# Side-chain swaps in a minibinder for a PH domain-containing protein

The target is a PH domain-containing protein from [Clostridium] fimetarium.

Target sequence: MCIWLMFEEFTPISLKLSNNQIVAEHLKVEYAINIDDIKEIKIITQLPRTQKRMGTGMDKLEKGSFSVDGYGDCDLCLNPQNKTFIVVTTASNTYFLSDEDNAVTQKVYEEVEKSNIIYH

Starting binder: PPKFKYANLSKEERDKLHLLNFIYDVIMDAIMTLITTIILYKELGKEVAIIYLIKHLIYLYEAYFN

In silico complex, binder last:
């Protein structure tokens, strides 16, 4: 039994909107993505195959730098057992994110899409 | 300790922070494993402590390197 790794795996991921940013946090990792920098946001229900680069991969947590099939090097903070994920693309990075509660992931996507529509 | 903030960094800077976070996680895991192994040795004996350590090393490899 790996006490630190279990602590990491069972510490919940926080995904939220705050101060015009998508903020995904888990322990020492923070992705604070300014909504104005988002070129594309997608919601997906099936995570592509991932391969660790400099990240942690466990049954309930993929966090850090990964290679994602079809996307190249991406930054992850998600639970691969979730049913929904958001893919956030900026000029310089692609993020794969989820909250422990699929409804929260969906709400973040919808609020960001709502902001996008207003600016059109 | 403060959070590692990845947004607004170049890919090279992000990779460096990911490596630093990986090193932090490995160090924290090593400390907790050492403490746990010592406790198991004192409470349950050498064989239990060795089995724990072997199983822990296998799990660590799978979480970080596989």
């Amino acid at each position: 039994m790996c006490i630190w790794l279990m602590f990491e795996e069972f510490t919940p991921i926080s995904l939220k909107l705050s101060n015009n940013q998508i903020v995904a946090e888990h322990l020492k990792v923070e992705y604070a993505i300014n909504i104005d920098d988002i070129k594309e946001i997608k919601i997906i229900t099936q995570l592509p195959r991932t391969q660790k680069r400099m990240g942690t991969g466990m049954d309930k947590l993929e966090k850090g730098s990964f290679s994602v099939d079809g996307y190249g090097d991406c930054d992850l903070c998600l639970n691969p057992q979730n049913k929904t994920f958001i893919v956030v693309t900026t000029a310089s990075n692609t993020y794969f994110l989820s909250d422990e509660d699929n409804a929260v992931t969906q709400k973040v996507y919808e609020e960001v899409e709502k902001s996008n529509i207003i600016y059109h | 300790p403060p959070k590692f903030k990845y947004a607004n960094l170049s890919k090279e800077e992000r990779d460096k922070l990911h490596l630093l976070n990986f090193i932090y996680d490995v160090i924290m895991d090593a400390i907790m494993t050492l403490i746990t192994t010592i406790i198991l040795y004192k409470e349950l004996g050498k064989e239990v402590a060795i089995i724990y350590l072997i199983k822990h090393l296998i799990y660590l490899y799978e979480a970080y390197f596989n």

All structures and binding effects here are computed, and none is measured.

## 1. Design with H18N

Binder H18 lies against target Y31, G64, S65 and D75, hydrogen-bonding to D75. Before I order H18N, does it hurt binding?

Prediction: Yes, binding suffers badly. No reliable bound structure emerges. Asparagine can hydrogen-bond, but probably lacks the reach and flat ring that suit this site.

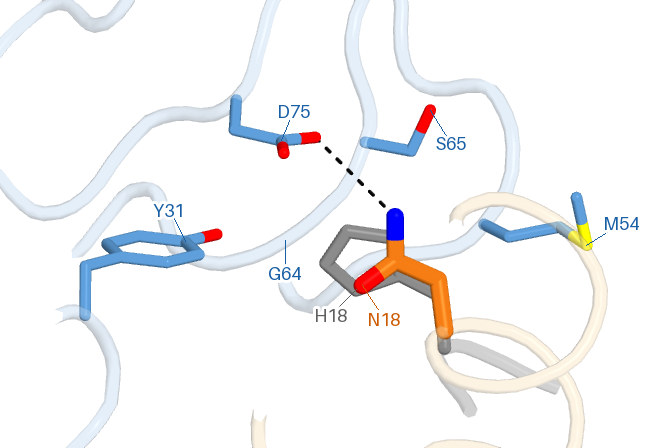
H18N beside target Y31, G64, S65 and D75, with the old side chain gray, the new one orange and target residues blue. In every panel, a dashed line is a polar contact in that particular model; the discussion ignores those that don't recur across predictions.

## 2. Design with K5S and A63I

Binder K5 touches target E30, while binder A63 touches target M58 and bonds backbone to backbone with G57. Should I expect K5S with A63I to boost binding?

Prediction: No, expect a decline. S5 bonds to the backbone of target A32, and I63 adds contact with target L5. However, binder P2 and K3 lose hydrogen bonds to the target. That loosening may outweigh the gains, though neither swap is tested alone.

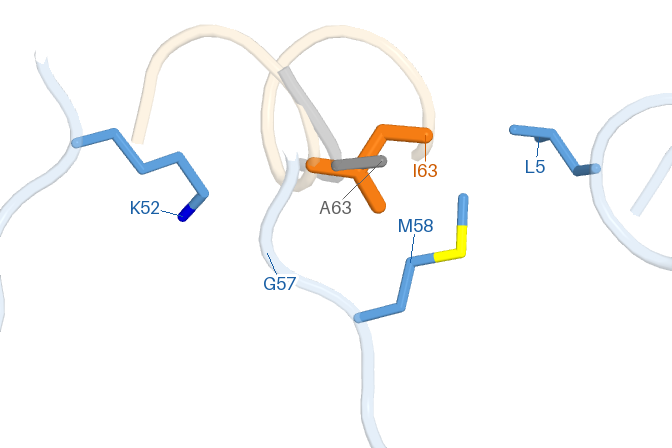
A63I near target L5, G57 and M58.

## 3. Design with K3T and Y64W

Binder K3 touches target E25, K28 and E30 and bonds to L27's backbone. Binder Y64 rests on target L5 and T56 and hydrogen-bonds to E8. Does K3T with Y64W bind better or worse than the best design so far?

Prediction: Worse; binding drops. T3 contacts only target K28. W64 keeps the packing but loses the bond to target E8. Either swap could be responsible, as both give up contact with acidic residues.

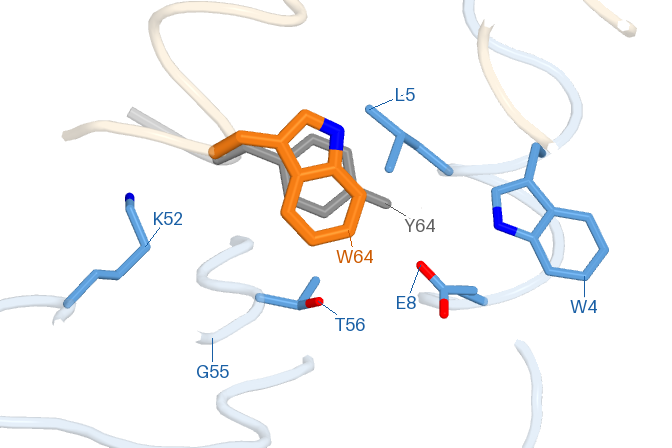
Y64W near target L5, E8 and T56.

## 4. Design with R14V and M28V

Binder R14 forms a salt bridge with target D75, bonds to S92's backbone and touches N93. Binder M28 leans on target W4. Do R14V and M28V together hurt binding?

Prediction: Yes, severely. The complex cannot be modelled with confidence. Valine has neither arginine's charge nor methionine's length, so both sites may suffer.

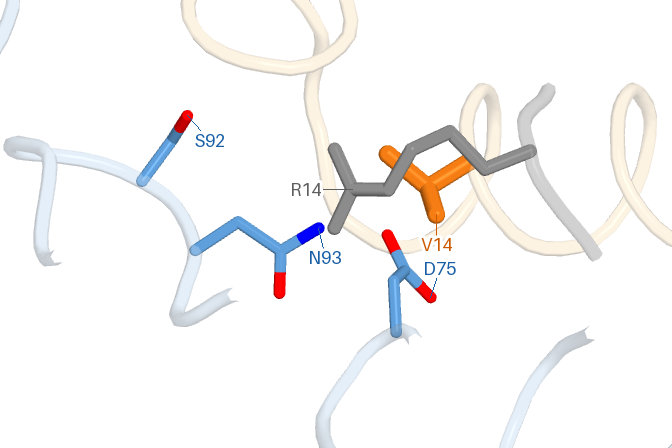
R14V near target D75, S92 and N93.

## 5. Design with Y24H

Binder Y24 sits against target W4 and K28. Is Y24H likely to boost binding?

Prediction: No, expect little change. H24 keeps the contact with target W4 and drops K28, while binder F22 picks up target M54. A smaller ring seems sufficient here.

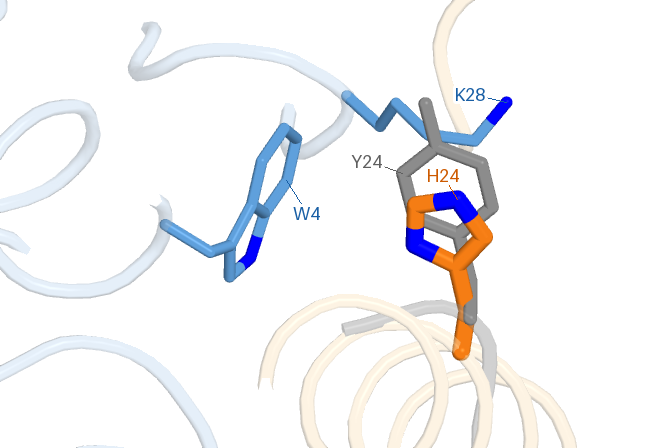
Y24H beside target W4 and K28.

## 6. Design with F4V

Binder F4 pairs its backbone with target K28 and E30 and also packs against K28. I'm considering F4V: does it bind better or worse?

Prediction: Worse; binding weakens. V4 preserves the backbone pairing but loses the packing. The phenyl ring probably matters because it covers the hydrocarbon stretch of the target lysine.

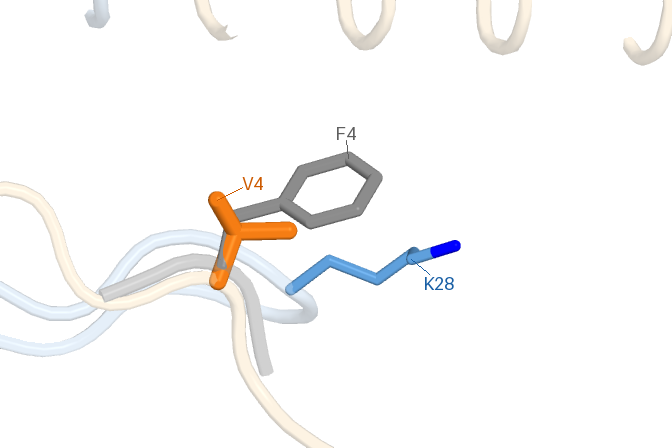
F4V beside target K28.

## 7. Design with R14F

Binder R14 engages target D75, S92 and N93. Before R14F goes on the order sheet, does it hurt binding?

Prediction: Yes, greatly. The model finds no convincing placement. Like valine, phenylalanine offers no charge or side-chain hydrogen bonds, suggesting that bulk cannot replace arginine's polar contacts.

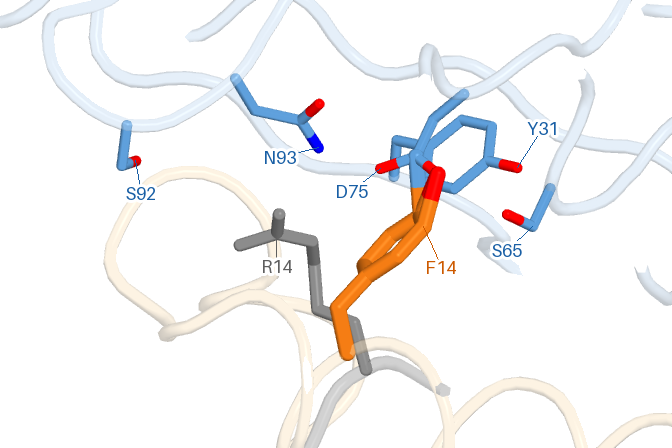
R14F near target D75, S92 and N93.

## 8. Design with F4H and A7K

Binder F4 covers target K28, and binder A7 touches target A32. Should I expect a boost from F4H with A7K?

Prediction: No, expect a decline. The bound arrangement is uncertain. Histidine may be too polar to replace the phenyl ring, or lysine too large for alanine's place; this pair cannot tell us which.

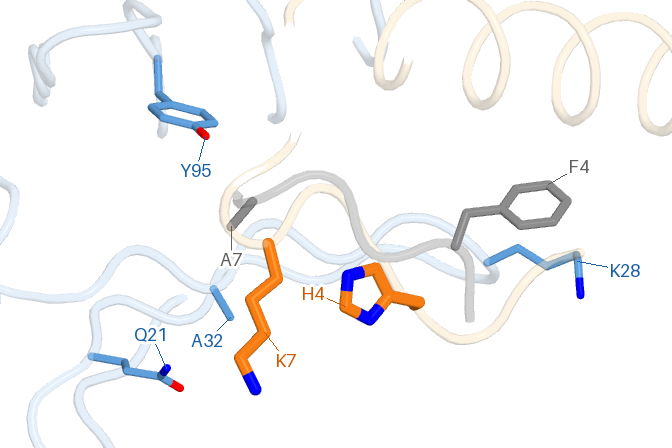
F4H and A7K overlaid on the earlier design's pose, near target K28 and A32.

## 9. Design with A7P and E62D

Binder A7 contacts target A32, and binder E62 bonds through its backbone to target K52. Is binding better or worse with A7P and E62D?

Prediction: Worse; binding falls. D62 keeps the backbone bond, but P7 makes no lasting target contact. Proline may reshape the loop following the binder's strand, although its effect is not isolated.

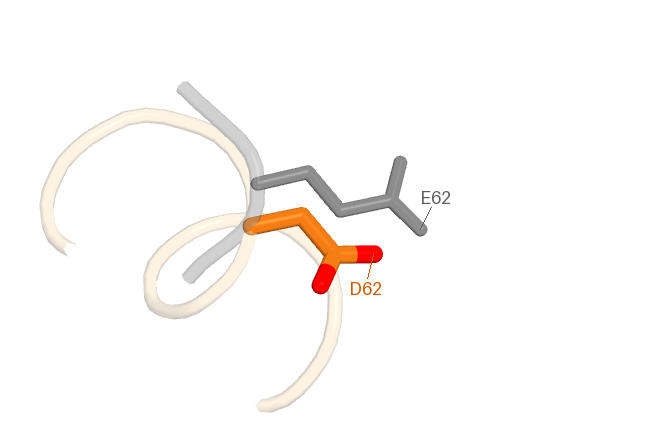
E62D, with no target residue close enough to be drawn.

## 10. Design with F4E

Binder F4 pairs with target K28 and E30, resting against K28. Does F4E hurt binding?

Prediction: Yes, binding suffers heavily. No trustworthy complex results. Although glutamate could attract target K28, it removes the ring and puts negative charge near target E30. Together with the valine and histidine designs, this suggests a need for a large nonpolar surface.

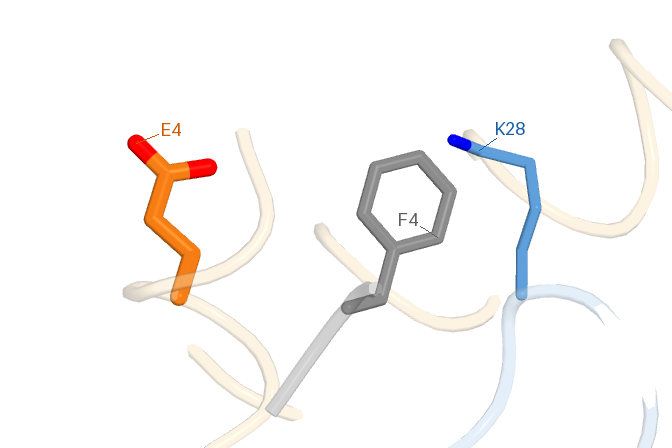
F4E overlaid on the earlier design's pose, beside target K28.

## 11. Design with N8H

Binder N8 only grazes target D37. Can I expect N8H to boost binding?

Prediction: No, expect about the same. H8 has no persistent target contact, so this loop position probably contributes little. Binder Y64 also loses its bond to target E8, without an evident cost.

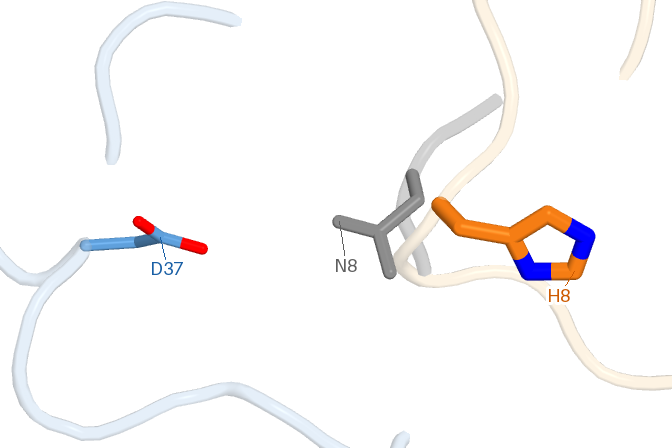
N8H near target D37.

## 12. Design with P1G and N21V

Binder P1 has no stable target contact, and binder N21 just brushes target K28, V29 and K63. Does P1G with N21V bind better or worse?

Prediction: Better; binding improves. V21 settles against target V29, G1 skims target K28, and binder Y6 gains a backbone bond to target A32. Nonpolar packing and longer strand pairing may explain the gain, but the swaps share the credit. Both carry forward in what is now the best design so far.

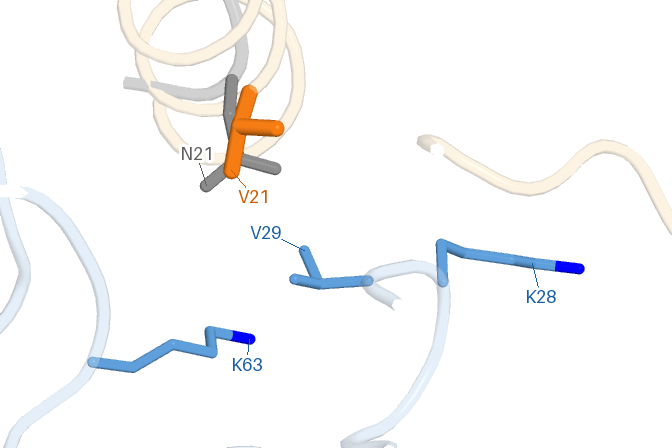
N21V near target K28, V29 and K63.

## 13. Design with Y64R

In the best design so far, binder Y64 touches target L5 and T56 but no longer bonds to E8. Before I order Y64R, does it hurt binding?

Prediction: No, it helps greatly. R64 forms a salt bridge with target E8 and a hydrogen bond to T56. A long, positive side chain appears to suit this acidic spot better than the rings of tyrosine or tryptophan. Y64R carries forward alongside P1G and N21V.

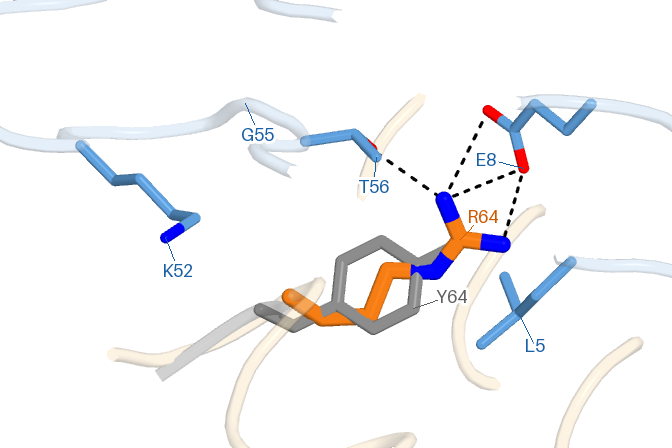
Y64R near target L5, E8 and T56.

## 14. Design with H18Q and H56T

Binder H18 now touches target Y31, M54, G64, S65 and D75, bonding to D75. Binder H56 touches target C2 and W4. Should H18Q with H56T boost binding?

Prediction: No, expect a decline. Q18 bonds to the backbone of target M54 but gives up Y31, S65 and D75. T56 bonds to the backbone of target M1 but leaves W4. As with H18N, an amide seems a poor substitute for the ring, though H56T may contribute.

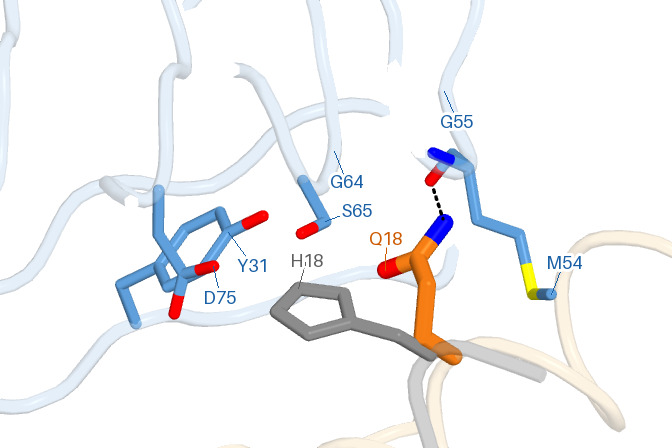
H18Q near target Y31, M54, S65 and D75.

## 15. Design with M32E and N66Q

Binder M32 rests on target W4, and binder N66 bonds through its backbone to target K52. Is binding better or worse with M32E and N66Q?

Prediction: Neither; it is about the same. E32 hydrogen-bonds to the backbone of target I3 and W4, while Q66 hardly reaches target K52. The gains and losses may cancel, and neither swap is kept.

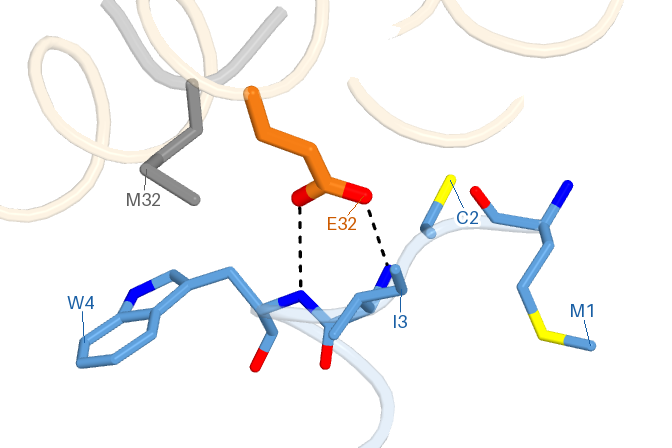
M32E near target I3 and W4.

## 16. Design with F22I and A63H

Binder F22 packs against target M54. Binder A63 touches target M58 and pairs with G57's backbone. Do F22I and A63H hurt binding?

Prediction: Yes, sharply. No dependable bound structure is found. Isoleucine may cover the methionine less well, or histidine may crowd the backbone pairing, but there are no contacts to settle it.

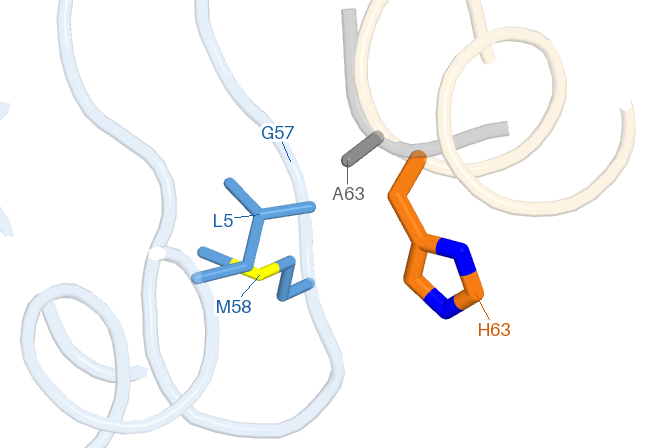
A63H overlaid on the earlier design's pose, near target L5, G57 and M58.

## What does this target want from a binder?

The best overall is design 13, carrying P1G, N21V and Y64R. It has a confidently modelled interface and is predicted to bind far better than the starting binder.

Final binder: GPKFKYANLSKEERDKLHLLVFIYDVIMDAIMTLITTIILYKELGKEVAIIYLIKHLIYLYEARFN

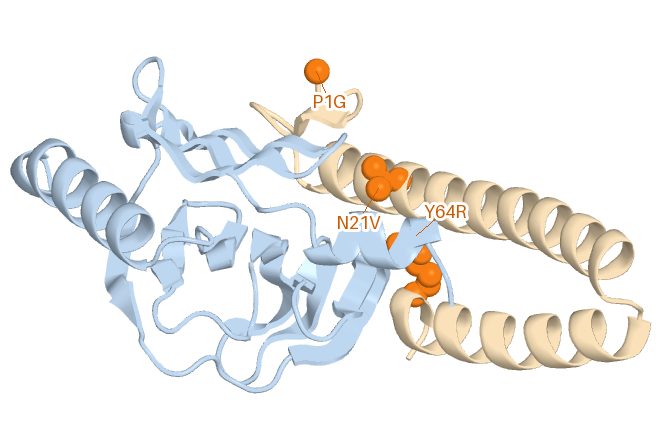
The whole final complex, with the target pale blue, the binder pale orange and side chains that differ from the start as orange spheres.

The predictions favor arginine at binder positions 14 and 64, forming salt bridges with target D75 and E8 respectively, and histidine at binder position 18, packing against target Y31 and bonding to D75. They also favor a binder strand paired with the backbone of target K28, E30 and A32, with binder F4 covering K28.

With less certainty, since these were changed only in pairs, they favor binder G1 with V21, alanine at positions 7 and 63, F22 against target M54, and H56 against target C2 and W4. Binder positions 8, 24, 32 and 66 tolerate the swaps tried.

The predictions argue against nonpolar residues at binder position 14, amides at 18, and smaller or charged replacements for F4.